Biochemist: The target is jhp_0977, an uncharacterized HIT-like protein from Helicobacter pylori. Its sequence is: MNVFEKIIQGEIPCSKILENERFLSFYDINPKAKVHALVIPKQSIQDFNGITPELMAQMTSFIFEVVEKLGIKEKGYKLLTNVGKNAGQEVMHLHFHILSGDKH

The starting binder is an antibody Fv: VH: QVQLVQSGAEVKKPGASVKVSCKASGYTSTSSENNWVRQAPGQGLEWMGEITIGSGYAYYDEKFQGRVTMTRDTSISTAYMELSRLRSDDTAVYYCARHVHSEGQDKVYWGQGTTVTVSS VL: DIQMTQSPSFLSASVGDRVTITCRASQSIINLVAWYQQKPEKAPKRLIYKAKILDSGVPSRFSGSGSGTEFTLTISSLQPEDFATYYCQQTVQLPPTFGQGTKLEIK

Backbone model:
């Protein structure tokens, strides 16, 4: 059971931003920008290769809510996900990074 | 203290459409989803779809895709479900259920149900 | 779709009995299961979510356990008002499927 699954189950805490029945967003504990948030499906999916168009549509709606809550829509943000260890994926549970602002 | 009040019972002929309303009273958050669940006589619960109140985007179970439309009007705190091309096996009680996500809370509220009878 | 299979489908028990209802998911749902109670001609009422968290106002005789694919609802000392049908539901992905139900009769 990876660290994201433990966070989903409530076994370890996170700095929560937003949650619904199927998705969770929280701050990265090692931020790479002024704002560094993660968005994850609660469904166990290893990486972006496992996503479906239906799930992506749901995630897109949730990401918009996260961006509004963070107040970064007008400032701009980077949205990315790493696929596989070669791309730097360290937790094998699909997650999107939302990054905004320079690292301090 | 949130209450969901649904529209009254309907009797329909095969081929008709029905539109059920679900009005929320009390505090209502846009960080919520309105689910529609039906129950045929003597049967279990069947999820039909949900609508995200904030965005208005709806997701339907494959079984109902093409026959169901879910909408909401946030100005009057009301969600709607319309089922078209009714047939006798659509006879059921139709429930709305609102899942509210705010401030670390997880609450589910249910309407009283709306009986829809489809018969010749 | 994730299938949710409950057992037993029917259960008869006496007041004061310990009752256990089980639910099996066709694939892992982590702990993302809810338990509902439905009395005749009433809307369902959620008792438990995330496998073991009691909703507010739910008597402490109700408890839930499990993770992965197997989950249980336990009533530690059955009361007359517990006559109802019980459903599990997975909430991890769409469609959020229900089990077929367990009808609990009190003798």
């Amino acid at each position: 059971m990876n660290v994201f699954e433990k966070i989903i189950q409530g076994e370890i805490p996170c700095s929560k931003i937003l949650e619904n029945e199927r998705f969770l967003s929280f701050y990265d504990i090692n931020p790479k920008a002024k704002v560094h948030a993660l968005v994850i499906p609660k469904q166990s999916i290893q990486d972006f290769n496992g996503i479906t168009p239906e799930l992506m549509a749901q995630m897109t709606s949730f990401i918009f809510e996260v961006v509004e809550k963070l107040g970064i829509k007008e400032k701009g943000y980077k949205l990315l996900t790493n696929v596989g260890k070669n791309a730097g994926q360290e937790v094998m549970h699909l997650h999107f990074h939302i990054l905004s602002g320079d690292k301090h | 203290q949130v209450q969901l009040v649904q529209s009254g019972a309907e009797v329909k002929k095969p081929g008709a459409s029905v539109k059920v309303s679900c009005k929320a009273s009390g505090y209502t958050s846009t960080s919520s989803e309105n689910n529609w669940v039906r129950q045929a006589p003597g049967q279990g619960l069947e999820w039909m779809g949900e609508i995200t109140i904030g965005s208005g985007y709806a997701y339907y179970d494959e079984k109902f895709q093409g026959r169901v439309t879910m909408t909401r009007d946030t100005s009057i705190s009301t969600a709607y479900m319309e089922l078209s091309r009714l047939r006798s096996d659509d006879t059921a009680v139709y429930y709305c259920a609102r899942h509210v996500h705010s401030e670390g809370q997880d609450k589910v509220y249910w309407g009283q149900g709306t009986t829809v009878t489809v018969s010749s | 779709d994730i299938q949710m299979t409950q057992s037993p489908s029917f259960l008869s028990a006496s007041v004061g009995d310990r009752v256990t209802i089980t639910c099996r998911a066709s694939q892992s749902i982590i702990n993302l299961v809810a338990w509902y109670q439905q009395k005749p001609e009433k809307a369902p009422k959620r008792l438990i979510y995330k496998a073991k968290i009691l909703d507010s106002g739910v008597p402490s005789r109700f408890s839930g356990s499990g993770s992965g694919t197997e989950f249980t609802l336990t009533i530690s000392s059955l009361q007359p008002e517990d006559f109802a049908t019980y459903y599990c539901q997975q909430t991890v992905q769409l469609p959020p499927t229900f089990g077929q139900g367990t009808k609990l009769e009190i003798k």

Where does it sit?

Structural biologist: Across the target's strand and loop from L18 to R22, the loop bearing K42 and Q43, and helices around Q9 and S61. Both structures and binding outcomes are computational estimates, with nothing measured. HC and LC mark the binder's heavy and light chains, numbered sequentially; unprefixed residues are the target's. Each candidate is built on and compared with the incumbent, the best design so far, and only winners pass on their substitutions.

Biochemist: HC H99 lies against E21, and LC N31 against Q9. What comes of HC H99→Y with LC N31→Q?

Structural biologist: The modelled interaction gets weaker. Both keep their partners, and LC Q31 adds a hydrogen bond to Q9, but the salt bridge from LC K50 to E19 disappears. Such losses elsewhere may outweigh the gains.

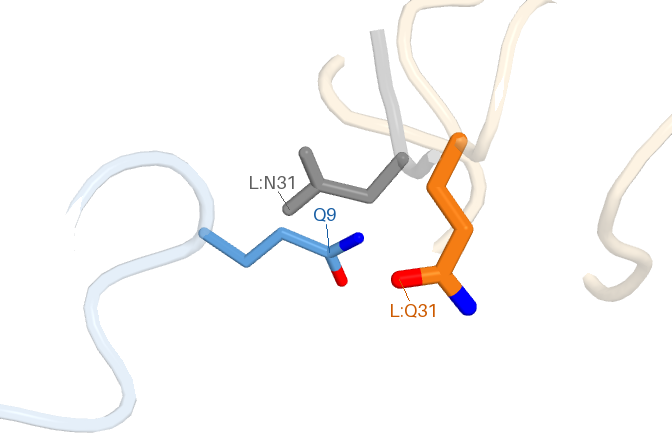
LC N31→Q beside Q9, with the old side chain gray, the new one orange and target residues blue. In every panel, a dashed line is a polar contact in that particular model; the description keeps to bonds found in a majority of the models.

Biochemist: What about LC I30→L and LC N31→I? Both original residues touch Q9.

Structural biologist: The pair is predicted to be beneficial, giving a new incumbent. LC L30 reaches E5 and I8 as well as Q9, while LC I31 stays against Q9. Leucine's shape probably covers this helix better, though the substitutions share the credit.

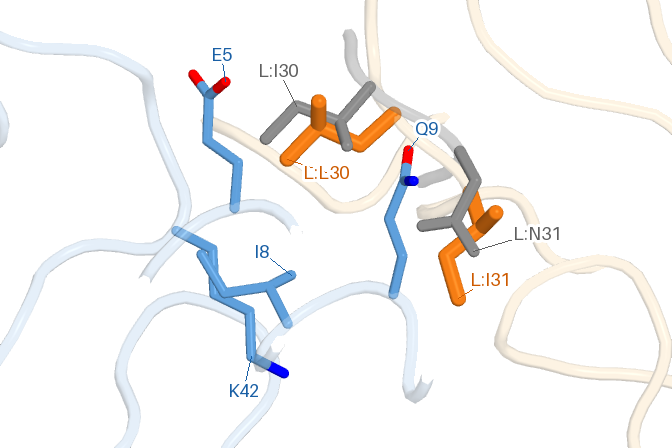
LC I30→L and LC N31→I with E5, I8, Q9 and K42.

Biochemist: Next come HC S31→R, HC S55→T, LC V92→I and LC L94→V. The serines hydrogen-bond to E65 and S61 respectively; LC V92 touches K42 and Q43, and LC L94 touches R22 and Q58.

Structural biologist: The modelled interaction gets slightly stronger, so all four carry forward. HC R31 rests against L18 and K69, despite the latter's like charge. HC T55 keeps the S61 hydrogen bond and fits more snugly, plausibly through its extra methyl group. The LC partners are unchanged.

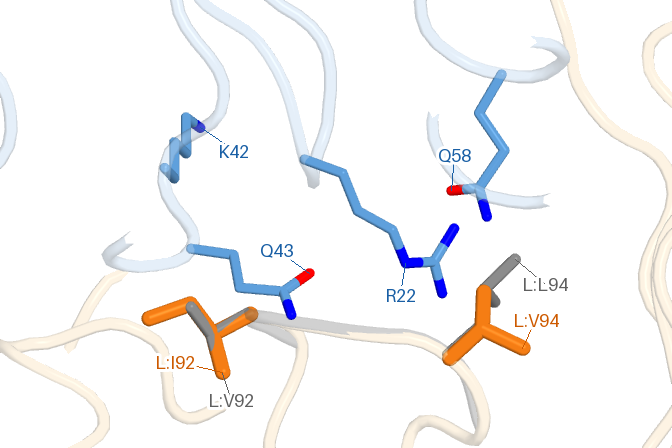
LC V92→I and LC L94→V with R22, K42, Q43 and Q58.

Biochemist: HC H99 now hydrogen-bonds to E21, and LC Q93 touches Q43. How do HC H99→T and LC Q93→S fare?

Structural biologist: They are predicted to be neutral, so the incumbent stays. HC T99 only grazes E21, while LC S93 still meets Q43. New bonds from HC R31 to E65 and the E19 backbone may compensate.

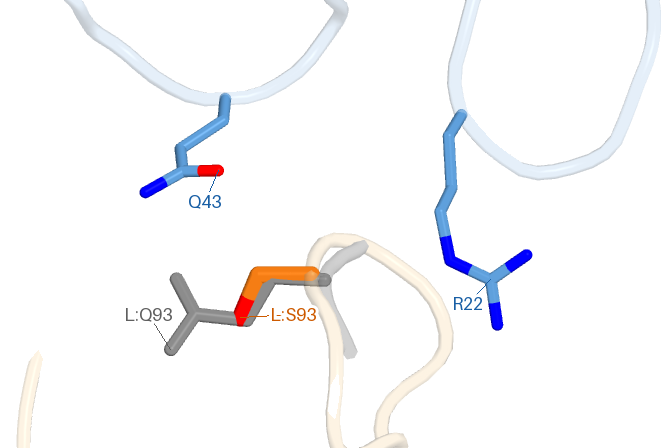
LC Q93→S with R22 and Q43.

Biochemist: And HC E33→T with LC V94→I? The glutamate brushes N20, and the valine meets R22 and Q58.

Structural biologist: The modelled interaction is essentially unchanged, and neither is kept. HC T33 has no stable contact, and LC I94 retains the valine's partners, so apparently little is at stake in either swap.

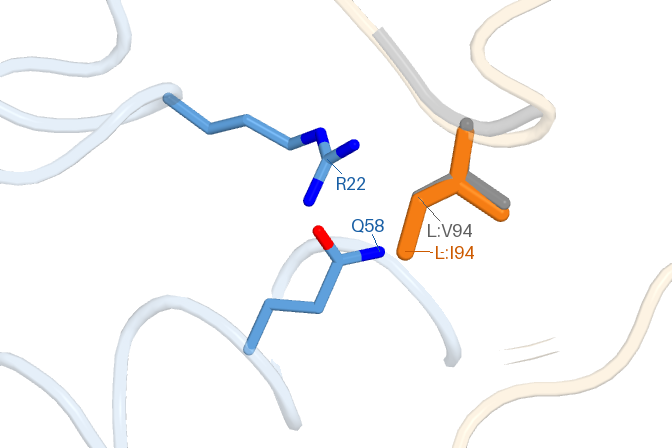
LC V94→I with R22 and Q58.

Biochemist: HC V108 has no consistent target contact, while LC P96 lies against R22. What do HC V108→D and LC P96→R do?

Structural biologist: They are predicted to be strongly deleterious. HC D108 finds no steady partner, and LC R96 puts a positive charge against R22. Repulsion is a likely cause, and hydrogen bonds to S61 and E21 also vanish, but an indirect effect of the aspartate remains possible.

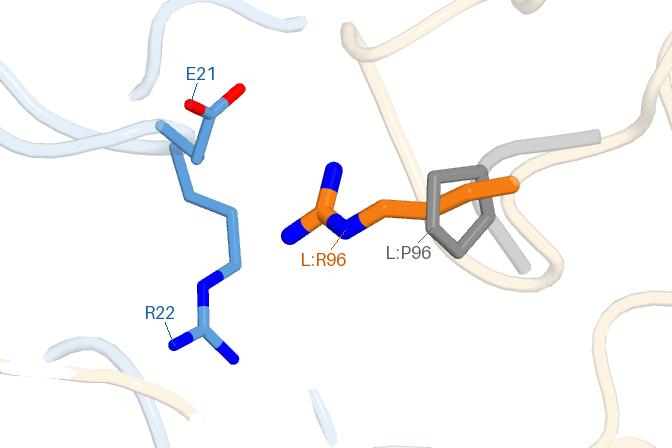
LC P96→R with E21 and R22.

Biochemist: Consider HC E33→T, HC T55→S, LC L30→I and LC I92→V. In that order, the old residues brush N20, bond to S61, cover E5, I8 and Q9, and meet K42 and Q43.

Structural biologist: Here the modelled interaction gets weaker. HC T33 and HC S55 only skim E21 and S61 respectively, LC I30 loses E5, and LC V92 keeps its partners. A looser fit against both helices may be responsible.

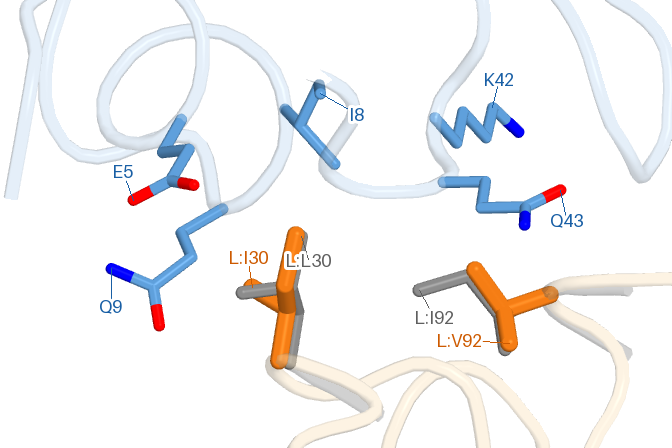
LC L30→I and LC I92→V with E5, I8, Q9, K42 and Q43.

Biochemist: HC Y57 hardly reaches A57 and S61, and HC H101 touches N20. What happens with HC Y57→F and HC H101→W?

Structural biologist: The modelled interaction gets stronger, and this candidate becomes the incumbent. HC F57 settles against A57, while HC W101 spans L18, N20, F62 and E65. E65 also gains a hydrogen bond from HC T30 and a salt bridge from HC R31. Burying more nonpolar surface probably helps, though either ring could contribute.

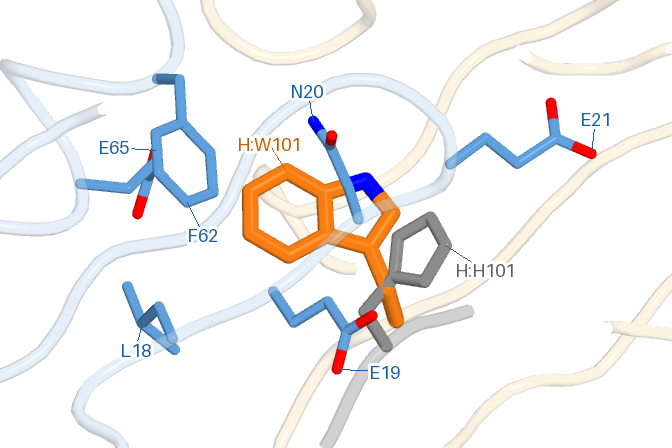
HC H101→W with L18, N20, F62, E65 and nearby residues.

Biochemist: Take HC R31→K, HC Y59→R, LC L30→K and LC I92→H. Beforehand, HC R31 meets L18 and E65, HC Y59 meets Q58, LC L30 covers E5, I8 and Q9, and LC I92 touches K42 and Q43.

Structural biologist: That combination is predicted to be severely deleterious. The binder cannot be placed reliably, so there are no trustworthy contacts to explain why.

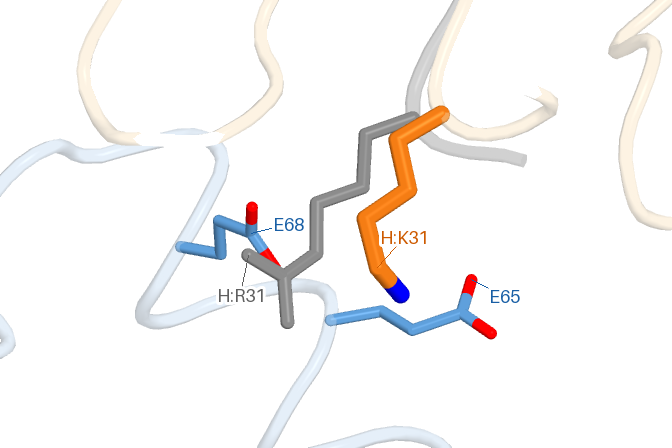
HC R31→K with E65 and E68, the old binder superimposed on the new pose.

Biochemist: What of HC R31→N and HC T55→D, where the arginine pairs with E65 and the threonine bonds to S61?

Structural biologist: The modelled interaction gets much weaker. HC N31 scarcely reaches E65, HC D55 keeps the S61 hydrogen bond without the close fit, and HC W101 loses F62. Removing a positive charge and adding a negative one may suit this acidic neighborhood poorly.

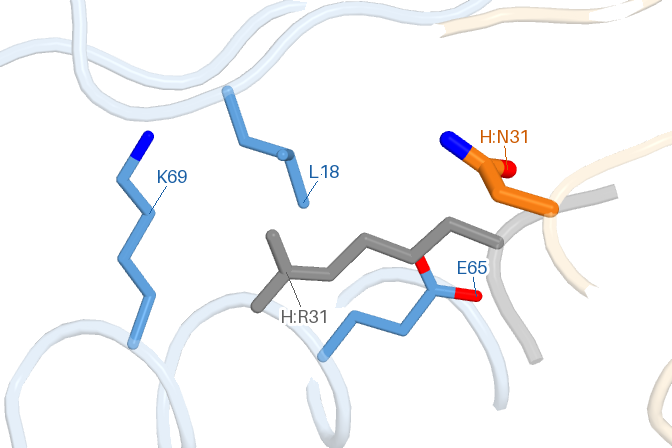
HC R31→N with L18, E65 and K69.

Biochemist: Suppose just HC R31→K and LC L30→K are combined, changing the residues against L18 and E65 and against the I8 helix.

Structural biologist: The prediction is again strongly deleterious. HC K31 loses the E65 salt bridge and makes only glancing contacts. LC K30 gains a salt bridge to E5 and hydrogen bonds to S44 and the K42 backbone. Those bonds may not repay the cost of partly burying a charge beside I8, although either lysine could be at fault.

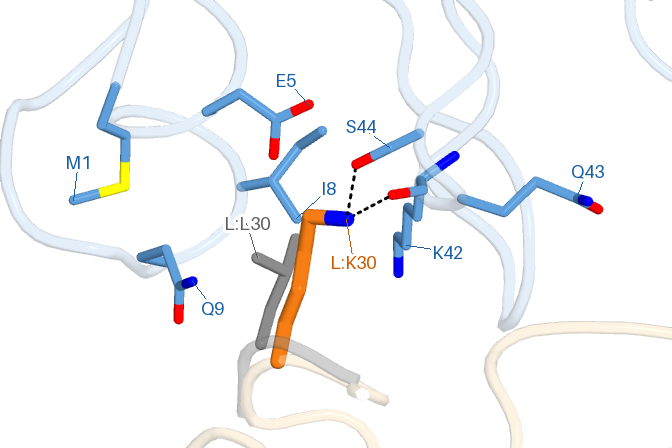
LC L30→K with E5, I8, Q9, K42, S44 and nearby residues.

Biochemist: HC Y59 touches Q58, and HC W101 spans L18, N20, F62 and E65. What about HC Y59→N with HC W101→H?

Structural biologist: Together they are predicted to be neutral, leaving the incumbent in place. HC N59 still meets Q58, while HC H101 retains only N20. The contacts don't explain why the smaller footprint is tolerated.

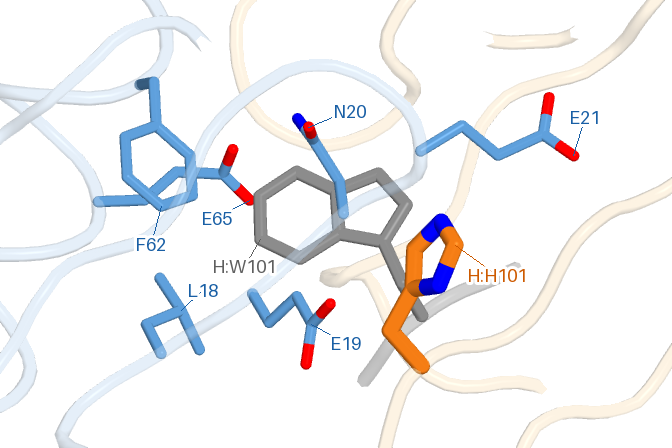
HC W101→H with L18, N20, F62, E65 and nearby residues.

Biochemist: How about HC T55→Q and LC Q93→W? The old side chains hydrogen-bond to S61 and Q43 respectively.

Structural biologist: A far weaker modelled interaction results. HC Q55 lies against S61 and F64, and LC W93 against Q43, but neither preserves its hydrogen bond. Those from HC T30 to E65 and HC H99 to E21 go too, suggesting that the added bulk shifts the interface.

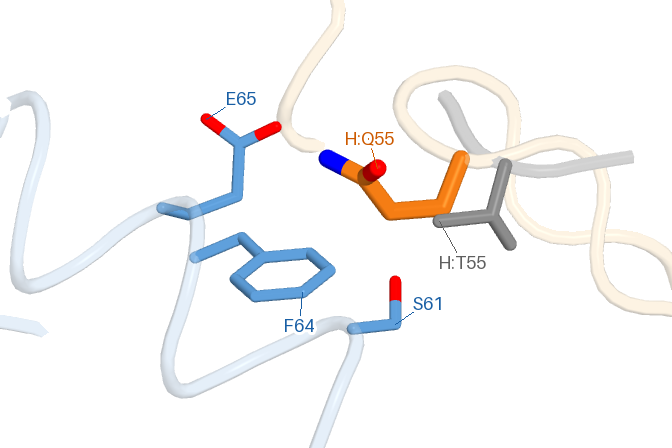
HC T55→Q with S61, F64 and E65.

Biochemist: LC L30 covers E5, I8 and Q9, whereas LC V33 has no lasting target contact. What follows from LC L30→I and LC V33→L?

Structural biologist: This candidate is predicted to be deleterious. LC I30 again misses E5, and LC L33 gains no partner. Isoleucine's branching near the backbone may fit less well, though LC L33 could also disturb the loop.

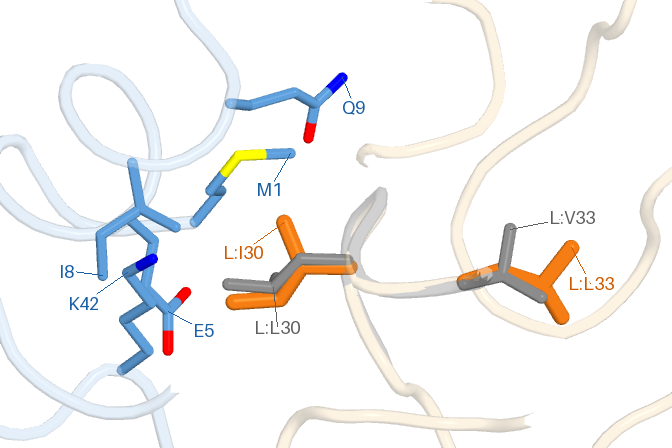
LC L30→I and LC V33→L with M1, E5, I8, Q9 and K42.

Biochemist: Another candidate combines HC R31→N, HC F57→Y, HC W101→H and LC V94→T. The arginine pairs with E65, the phenylalanine meets A57, the tryptophan covers the patch around F62, and the valine touches R22.

Structural biologist: The modelled interaction holds roughly steady, and the incumbent remains. HC N31 and HC Y57 make only faint contacts, HC H101 keeps just N20, and LC L30 loses E5. LC T94 retains R22 and adds a hydrogen bond to Q58, which might offset those losses.

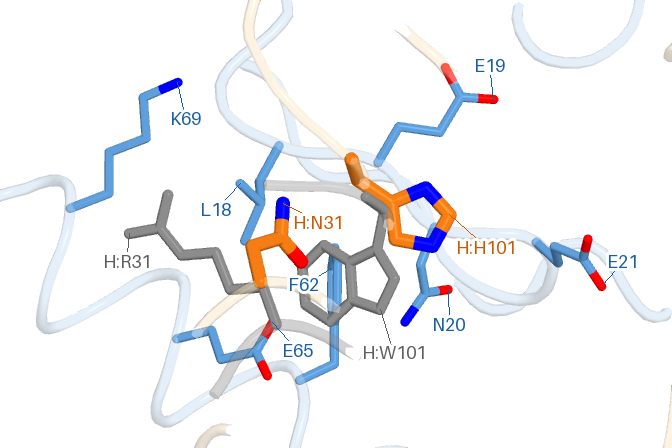
HC W101→H and HC R31→N with L18, N20, F62, E65, K69 and nearby residues.

Biochemist: And HC W101→Y with HC D106→S? The tryptophan touches L18, N20, F62 and E65; the aspartate has no regular partner.

Structural biologist: They are predicted to be slightly deleterious. HC Y101 holds only N20, and HC S106 grazes E21. Reduced coverage may contribute, but histidine loses the same contacts in neutral candidates, so that cannot be the whole explanation.

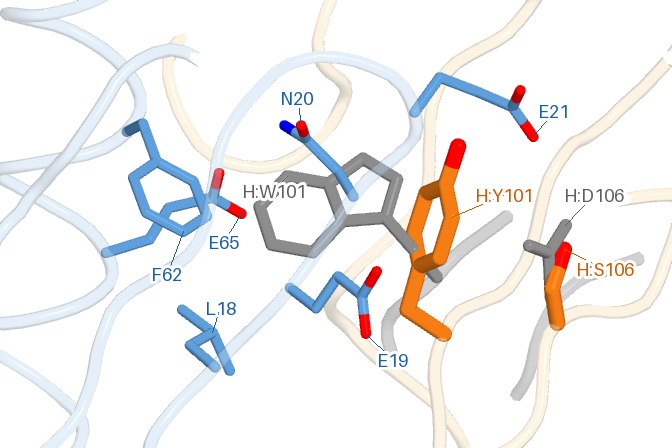
HC W101→Y and HC D106→S with L18, E19, N20, E21, F62 and E65.

Biochemist: Which design is best overall?

Structural biologist: The incumbent carrying HC S31→R, HC S55→T, HC Y57→F, HC H101→W, LC I30→L, LC N31→I, LC V92→I and LC L94→V. Its modelled interaction is far stronger than the starting design's, and its interface is confidently predicted. Its sequence is: VH: QVQLVQSGAEVKKPGASVKVSCKASGYTSTRSENNWVRQAPGQGLEWMGEITIGTGFAYYDEKFQGRVTMTRDTSISTAYMELSRLRSDDTAVYYCARHVWSEGQDKVYWGQGTTVTVSS VL: DIQMTQSPSFLSASVGDRVTITCRASQSILILVAWYQQKPEKAPKRLIYKAKILDSGVPSRFSGSGSGTEFTLTISSLQPEDFATYYCQQTIQVPPTFGQGTKLEIK

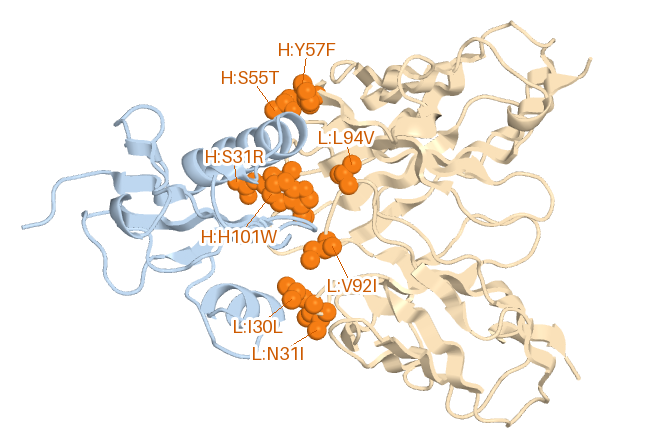
The whole final complex, with the target pale blue, the binder pale orange and side chains that differ from the start as orange spheres.

Biochemist: So what does this target want from a binder?

Structural biologist: The predictions favor close nonpolar contact supported by well-placed polar bonds, bearing in mind that no substitution appears alone. On the light chain, that means LC L30 and LC I31 against the helix bearing I8 and Q9, and an aliphatic residue such as LC I92 by K42 and Q43. On the heavy chain, they favor compact, hydrogen-bonding HC T55 at S61, HC F57 at A57, broad HC W101 across L18 and F62, and HC R31 reaching E65, although those last three are replaceable in some combinations. Salt bridges from HC E50 to R22 and LC K50 to E19 persist from the start, while LC 94 tolerates several modest side chains.

The predictions disfavor combinations that put positive charge at LC 96 beside R22, lysines at HC 31 and LC 30, isoleucine at LC 30, aspartate at HC 55, or extra bulk at HC 55 and LC 93.